Biochemist: What is the target?

Structural biologist: A marine metagenome protein containing an AsnC/Lrp transcription regulator ligand-binding domain. The site centres on a lysine-rich helix.

Biochemist: Our binder is an antibody Fv, with chains H: and L: numbered sequentially; unprefixed residues are the target's.

Target: MIGSGTITKFTIEEGGGQPEALVLVSADSSIDTSKVSLKLTKLNGIKKIYEITGQYDICVIIQAPTINEINVCIDDLRKISGVTDTNTVIILKTIS

Starting design: VH: EVKLHQSGAELVNPGASVKISCKAPGYTFTNNVIEWVKQRPGHGLEWIGEISTKFGLINYNEKFKDKATFTADTSSNTAYMQLSSLTSDDSAVYYCAKGNFRYWGQGTTVTVSS VL: DIELTQSPSSMYASLGERVTITCKASQDVSDEVNWFQQKPGKSPKTLIYHTDNLLDGVPSRFSGSGSGQDYSLIISSLEFEDMGIYYCLQDSITSITFGGGTKLELK

Modelled complex:
């Protein structure tokens, strides 16, 4: 897991898919989670969004052509009003 | 330069409906939310609502909830807004916008005959 | 809903003058304020997003500032092409609203 949630180095398999990251998001409890989810869909690079139970409220899959674009998306995600905490996980390999 | 293309001007009777199209160019990495905005002389700009064409999420301004209906055709990158039960108050220029309002359509003038 | 109050509603200014347009929100909008210019018969043109980020191709004489409830658009030295109507918009979680506009005319 990469520290501050900024991806500094990433190895991508040749001929594979684009780089991906998974971000767990805590939302402000005073705000309807669905409104935060809609705000997240406005970011570039959002592949999927799940509203989840447990420790976090939303799980976001980011996919972008480059690691730099993933980093930009993560930075923009953290700036969204209503987002109180994030936990970023780099997807190293997709098994399907 | 990214430009959104909207359908042409409409002259319609009171009580009718109209459907405005908004075609976005193929942006592979920009967000896919379309915003809809109304502008009447003397009333400034009013936000009607937004649709995420990728996720099918819709958020209407409460004022327009019973007036506007959003749909999209993802295969043609086209969003639609239908306005129903038209009255003279609906005569306006309607805009679509994308990329958190970075890109705007040219506007569609709707005139409701009295 | 969050109300945006723009001031002034209209103004006259001379070429080369520094112009400041303000936008006050009824509650904290967390810097999610955009500024637009609209010329007669044209669609709005975005100048600034997220309070102070100037879009590519927008002249550097335009700048934005603010935080919380109070935001400003600044034109450092007015030019002929700057005449038109300026709007603020807030894009916070609750809803999207526009300010009432500021008509800028040459003195």
């Amino acid at each position: 897991m990469i520290g501050s949630g900024t991806i500094t180095k990433f190895t991508i398999e040749e001929g594979g898919g684009q780089p991906e990251a998974l971000v767990l998001v805590s939302a402000d409890s005073s705000i309807d989670t669905s409104k935060v989810s809609l705000k997240l869909t406005k970011l570039n690079g959002i592949k999927k969004i799940y509203e989840i139970t447990g420790q976090y409220d939303i799980c976001v899959i980011i996919q972008a052509p480059t690691i730099n674009e993933i980093n930009v998306c993560i930075d923009d995600l953290r700036k969204i009003s209503g987002v109180t905490d994030t936990n970023t996980v780099i997807i190293l390999k997709t098994i399907s | 330069e990214v430009k959104l293309h909207q359908s042409g001007a409409e002259l319609v009777n009171p009580g009718a409906s109209v459907k405005i199209s908004c075609k976005a160019p193929g942006y592979t990495f920009t967000n896919n939310v379309i915003e809809w905005v109304k502008q009447r002389p003397g009333h400034g700009l009013e936000w009607i609502g937004e649709i995420s064409t990728k996720f099918g999420l819709i958020n209407y301004n409460e004022k327009f909830k019973d007036k506007a209906t959003f749909t999209a055709d993802t295969s043609s990158n086209t969003a639609y807004m239908q306005l129903s039960s038209l009255t003279s108050d609906d005569s306006a220029v309607y805009y679509c916008a994308k990329g958190n309002f970075r890109y705007w359509g040219q506007g569609t003038t709707v005139t409701v005959s009295s | 809903d969050i109300e945006l109050t723009q001031s002034p509603s209209s103004m006259y200014a001379s070429l080369g003058e520094r112009v400041t347009i303000t936008c006050k929100a009824s509650q904290d909008v967390s810097d999610e304020v955009n500024w637009f210019q609209q010329k007669p018969g044209k669609s709005p043109k975005t100048l600034i997003y997220h309070t102070d980020n100037l879009l590519d191709g927008v002249p550097s004489r335009f700048s934005g500032s603010g935080s919380g409830q109070d935001y400003s658009l600044i034109i450092s030295s007015l030019e002929f092409e700057d005449m038109g109507i300026y709007y603020c918009l807030q894009d916070s979680i609750t809803s999207i609203t526009f300010g009432g506009g500021t008509k800028l005319e040459l003195k």

Structural biologist: All structures and binding effects here are computed, not measured. Initially, H:E35 and H:E50 form salt bridges with K42, L:E32 with K39, and L:D91 with both.

Biochemist: What does the candidate H:S52Y do?

Structural biologist: The serine grazes L38 and T41. Predicted affinity decreases sharply, and no reliable pose emerges. Tyrosine is probably too bulky here.

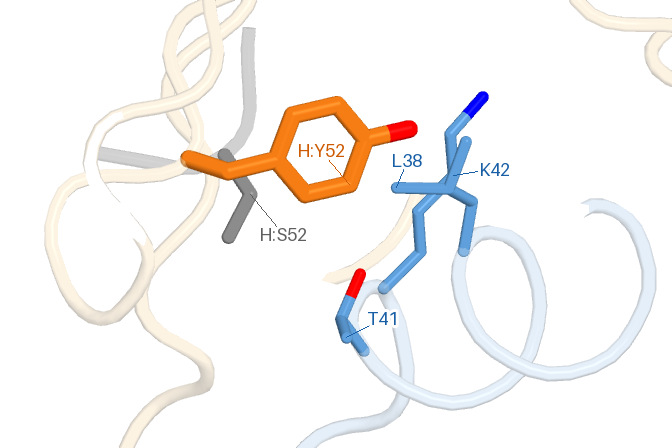
H:S52Y near L38, T41 and K42, with the old side chain gray, the new orange and target residues blue. These views use one predicted model apiece and draw its polar contacts as dashes; some don't hold up in repeat predictions, and the text doesn't count them.

Biochemist: And L:S30T?

Structural biologist: This serine brushes S81. The modelled interface is essentially unchanged. Threonine rests against S81, apparently adding little, so we keep serine.

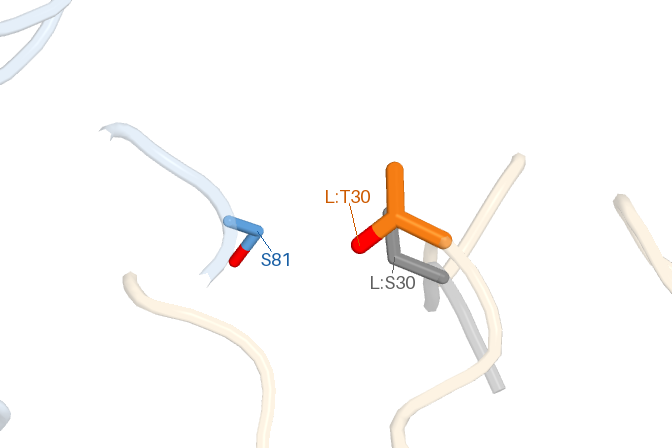
L:S30T beside S81.

Biochemist: H:F55L with L:S92N?

Structural biologist: The phenylalanine lies against T41, I46, K47 and K48; the serine skims K39. The modelled interface deteriorates. Leucine meets S37, L38 and T41 instead, while asparagine still only skims K39. Losing the ring's reach may matter, though neither substitution is isolated.

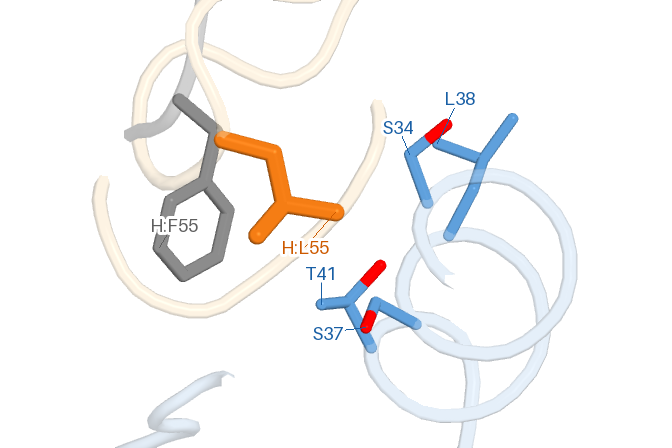
H:F55L near S37, L38 and T41, with the old binder overlaid on the new pose.

Biochemist: What about H:N59F?

Structural biologist: The asparagine contacts L38. Predicted affinity decreases. Phenylalanine reaches K35 too, but L:I93 loses its packing against K39, suggesting the ring disturbs its surroundings.

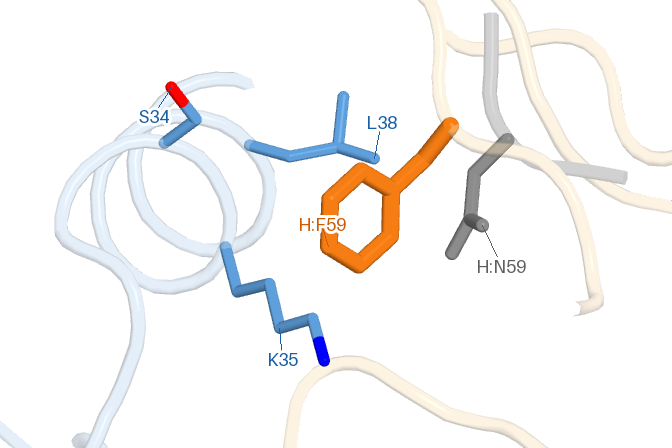
H:N59F beside K35 and L38.

Biochemist: L:D91L?

Structural biologist: Besides its salt bridges, the aspartate hydrogen-bonds to K39 through its backbone. The modelled interface improves, making this the working design. Leucine keeps that backbone bond, and H:V33 gains contact with L38. Both lysines have other acidic partners, so burying another carboxylate may cost more than it returns.

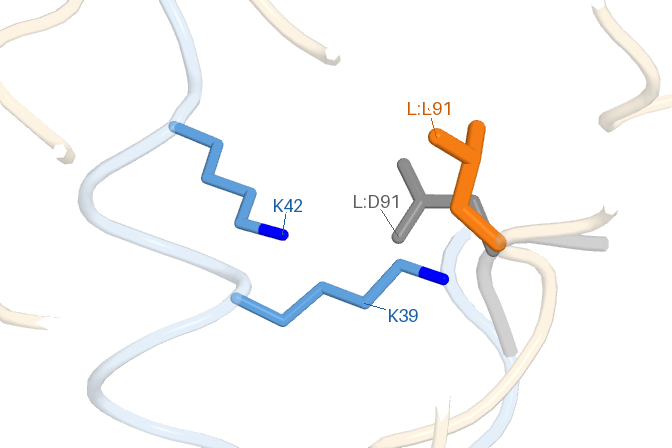
L:D91L beside K39 and K42.

Biochemist: Adding L:Y49W and L:S92Y?

Structural biologist: The framework tyrosine has no steady contact, and the serine skims K39. Predicted affinity increases, and both carry forward. Tryptophan lies against D76 and K79, the new tyrosine against S81, and H:T30 and H:N31 reach N44. The larger rings plausibly cover more surface, but I cannot divide the credit.

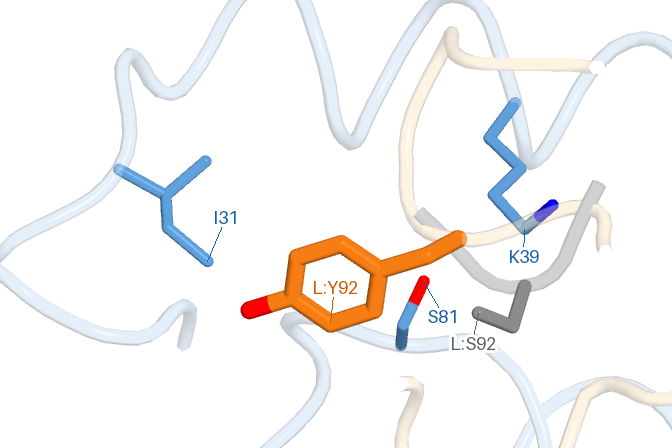
L:S92Y near I31, K39 and S81.

Biochemist: H:N100S with L:I93D?

Structural biologist: The asparagine touches K42. The isoleucine contacts I31, K35 and S81, its backbone bonding to K39 and S81. Against the working design, predicted affinity decreases. Serine hardly reaches K42 and aspartate has no steady partner, so either loss could contribute.

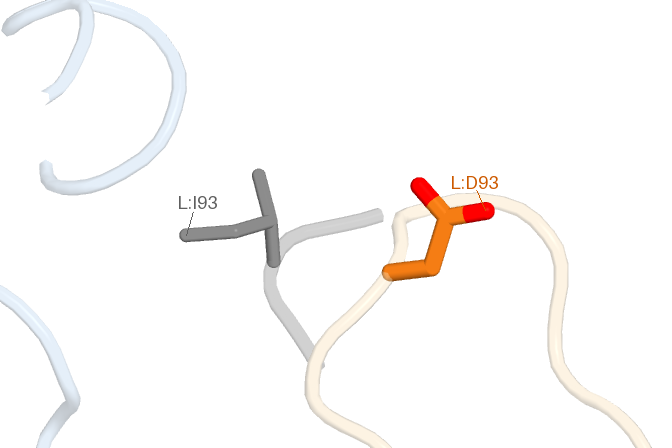
L:I93D, with the old binder overlaid on the new pose and no target residue close enough to draw.

Biochemist: Suppose L:I93D accompanies H:T53P?

Structural biologist: The threonine has no steady contact, unlike the isoleucine. The modelled interface deteriorates. Proline makes none either, aspartate just grazes K35, and L:L91 loses its bond to K39. Nothing in this pose appears to replace the isoleucine's packing.

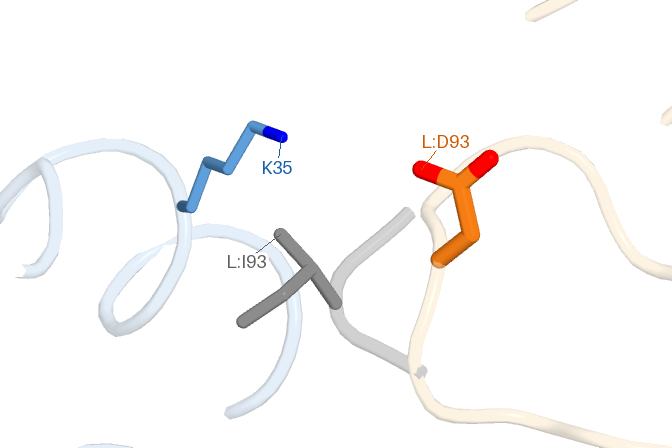
L:I93D near K35, with the old binder overlaid on the new pose.

Biochemist: And L:I93D with L:I96L?

Structural biologist: L:I96 only brushes K42, while L:I93 has its broad contacts. Predicted affinity decreases. Leucine likewise brushes K42, aspartate grazes K35, and H:F29 loses a backbone bond to G45. The cost may thus extend into the heavy chain.

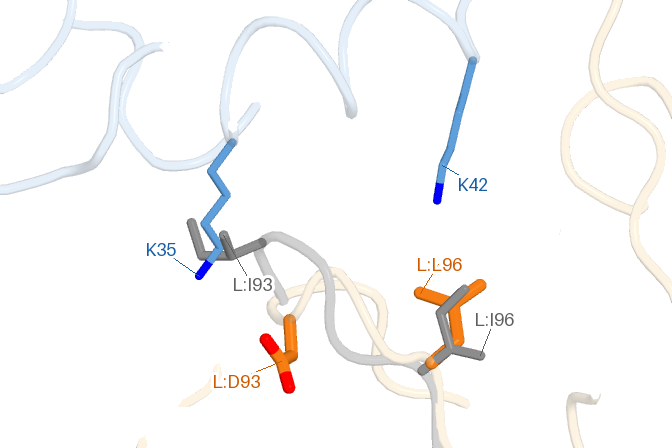
L:I93D and L:I96L near K35 and K42, with the old binder overlaid on the new pose.

Biochemist: H:F29Y with L:I96Y?

Structural biologist: The phenylalanine contacts N44, G45, A64, P65 and E69; the isoleucine brushes K42. The modelled interface deteriorates greatly. L:Y96 hydrogen-bonds to K42, but H:Y29 loses E69, and the H:R102 salt bridge to D76 disappears. Crowding is possible at either position.

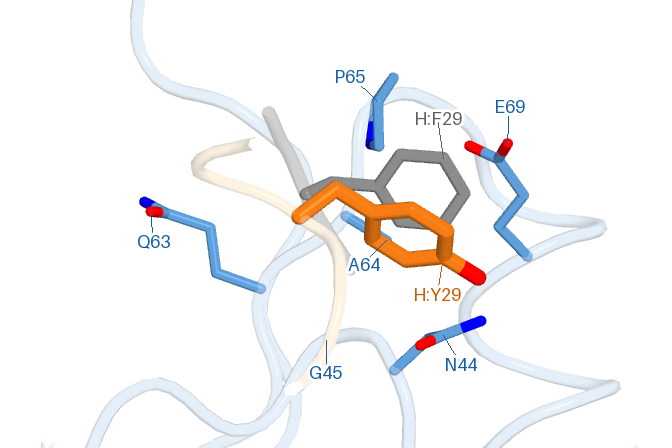
H:F29Y near N44, G45, A64, P65 and E69.

Biochemist: What of H:T30D, H:N100S and the reversion L:L91D?

Structural biologist: The threonine touches N44, the asparagine K42, and the leucine's backbone K39. Predicted affinity decreases substantially. Both aspartate salt bridges return, while H:D30 and H:S100 scarcely reach their partners. That fits leucine being preferable, without isolating it.

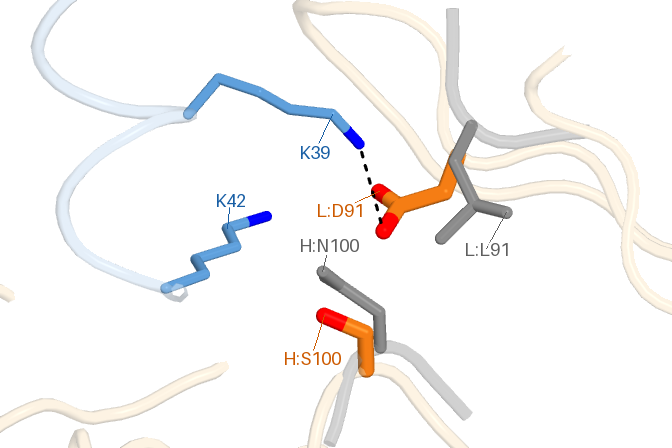
L:L91D and H:N100S near K39 and K42.

Biochemist: L:S30N alone?

Structural biologist: The serine still brushes S81. The modelled interface deteriorates. Asparagine contacts S81 and bonds to the K79 backbone, but L:H50 loses its own bond there and L:W49 leaves K79. In this setting, the newcomer seems to compete with its neighbours.

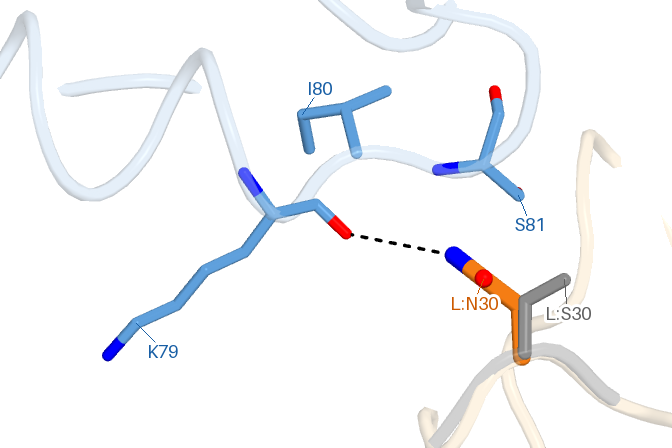
L:S30N near K79, I80 and S81.

Biochemist: L:S30N together with L:I93D and L:I96L?

Structural biologist: The originals respectively brush S81, cover I31, K35 and S81, and brush K42. Predicted affinity decreases. Asparagine hydrogen-bonds to S81, but the other two make only glancing contacts, and H:T30 and H:N31 lose N44. The new bond apparently cannot compensate.

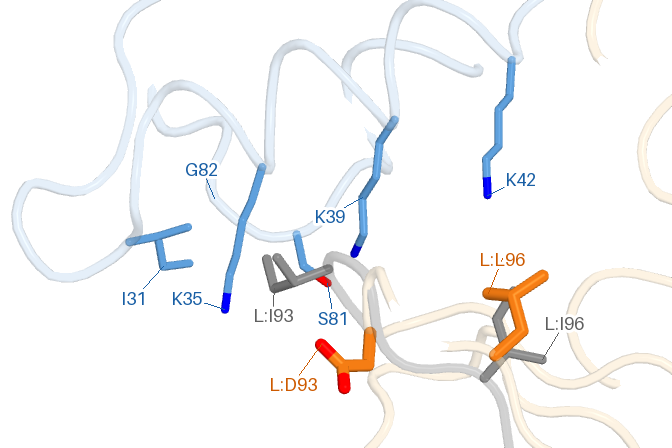
L:I93D and L:I96L near I31, K35, K39, K42 and S81.

Biochemist: L:E32I with L:N53D?

Structural biologist: The glutamate pairs with K39 and hydrogen-bonds to S81; the asparagine skims K79. The modelled interface deteriorates severely, leaving no trustworthy pose. Isoleucine cannot supply those polar bonds, a likely cause, although the other substitution may contribute.

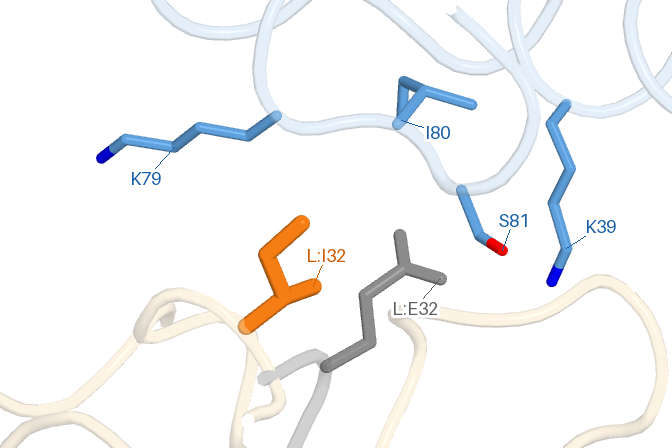
L:E32I near K39, K79 and S81.

Biochemist: L:V29A, L:S30N and L:I93D?

Structural biologist: The valine has no steady contact, the serine brushes S81, and the isoleucine covers I31, K35 and S81. Predicted affinity increases, giving a new working design. The pose shifts: the L:D93 backbone bonds to K39, H:S52 bonds to T41, and H:V33 and H:E50 regain L38. Asparagine skims K79, while alanine has no steady partner. Perhaps the smaller residue lets the loops settle differently, accommodating substitutions from earlier unsuccessful candidates, but it is never tested alone.

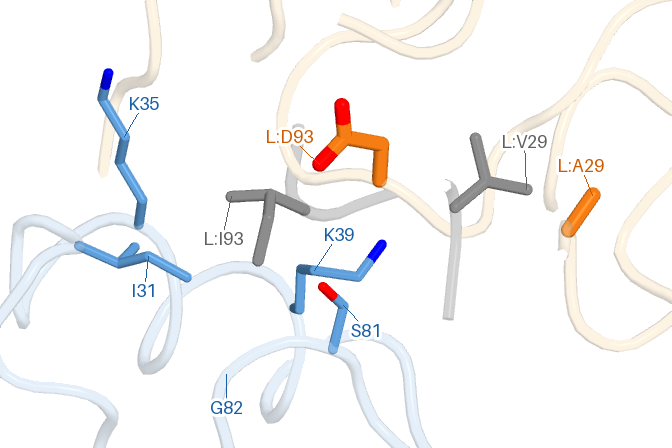
L:I93D and L:V29A with I31, K35, K39 and S81.

Biochemist: H:K54R on that background?

Structural biologist: The lysine now grazes I46 and K47. Predicted affinity holds about level, so lysine stays. Arginine bonds to both residues' backbones, but H:F55 loses I49, possibly cancelling the gain.

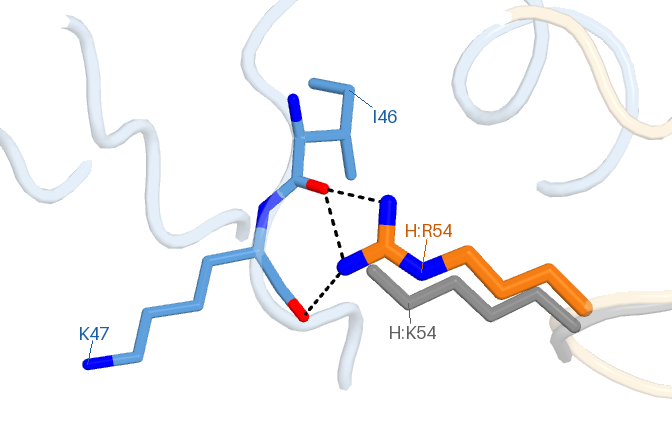
H:K54R beside I46 and K47.

Biochemist: H:N100D, L:N30W and L:Y92L?

Structural biologist: The asparagines skim K42 and K79 respectively; the tyrosine touches S81, its backbone bonding to K39. The modelled interface deteriorates markedly. In a shifted pose, aspartate pairs with K42, tryptophan meets I31 and S81, and leucine meets I31. L:L92 and L:D93 lack the earlier backbone bonds to K39, which may outweigh those gains.

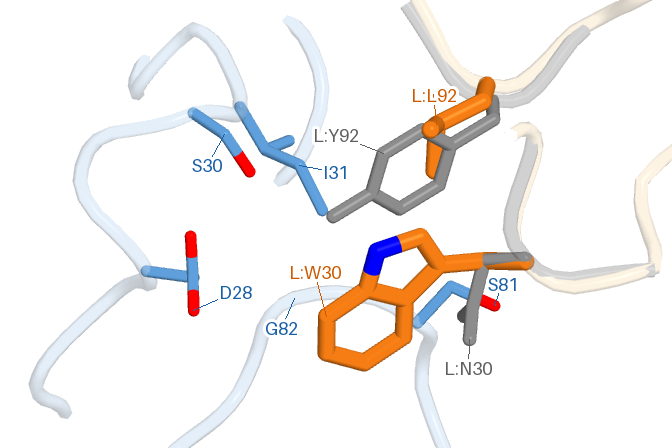
L:Y92L and L:N30W near I31 and S81, with the old binder overlaid on the new pose.

Biochemist: Which design is best overall?

Structural biologist: The one carrying L:V29A, L:S30N, L:Y49W, L:D91L, L:S92Y and L:I93D. Its pose is confidently modelled, and its predicted affinity far exceeds the starting design's.

Final design: VH: EVKLHQSGAELVNPGASVKISCKAPGYTFTNNVIEWVKQRPGHGLEWIGEISTKFGLINYNEKFKDKATFTADTSSNTAYMQLSSLTSDDSAVYYCAKGNFRYWGQGTTVTVSS VL: DIELTQSPSSMYASLGERVTITCKASQDANDEVNWFQQKPGKSPKTLIWHTDNLLDGVPSRFSGSGSGQDYSLIISSLEFEDMGIYYCLQLYDTSITFGGGTKLELK

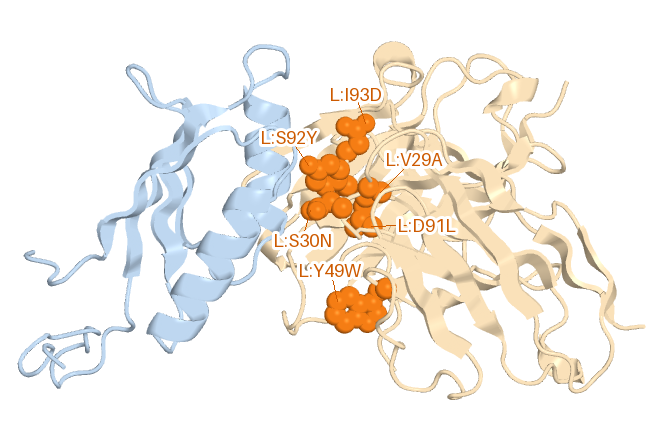
The final complex, with the target pale blue, the binder pale orange and substituted side chains as orange spheres.

Biochemist: So what does this target want?

Structural biologist: The predictions favor acidic H:E35 and H:E50 around K42, and backbone hydrogen bonds to K39 from L:L91, L:Y92 and L:D93. They favor hydrophobic H:V33 and H:L57 against L38, aromatic H:F55 across T41, I46, K47 and I49, and small, polar H:S52 beside T41. Leucine beats aspartate at L:91, while L:N30 and L:D93 succeed only alongside L:A29.

They argue against large rings at H:52 and H:59 and, less certainly, against removing L:E32. Nor do they favor adding acids simply because the site is rich in lysine: a new salt bridge or hydrogen bond often comes with losses elsewhere.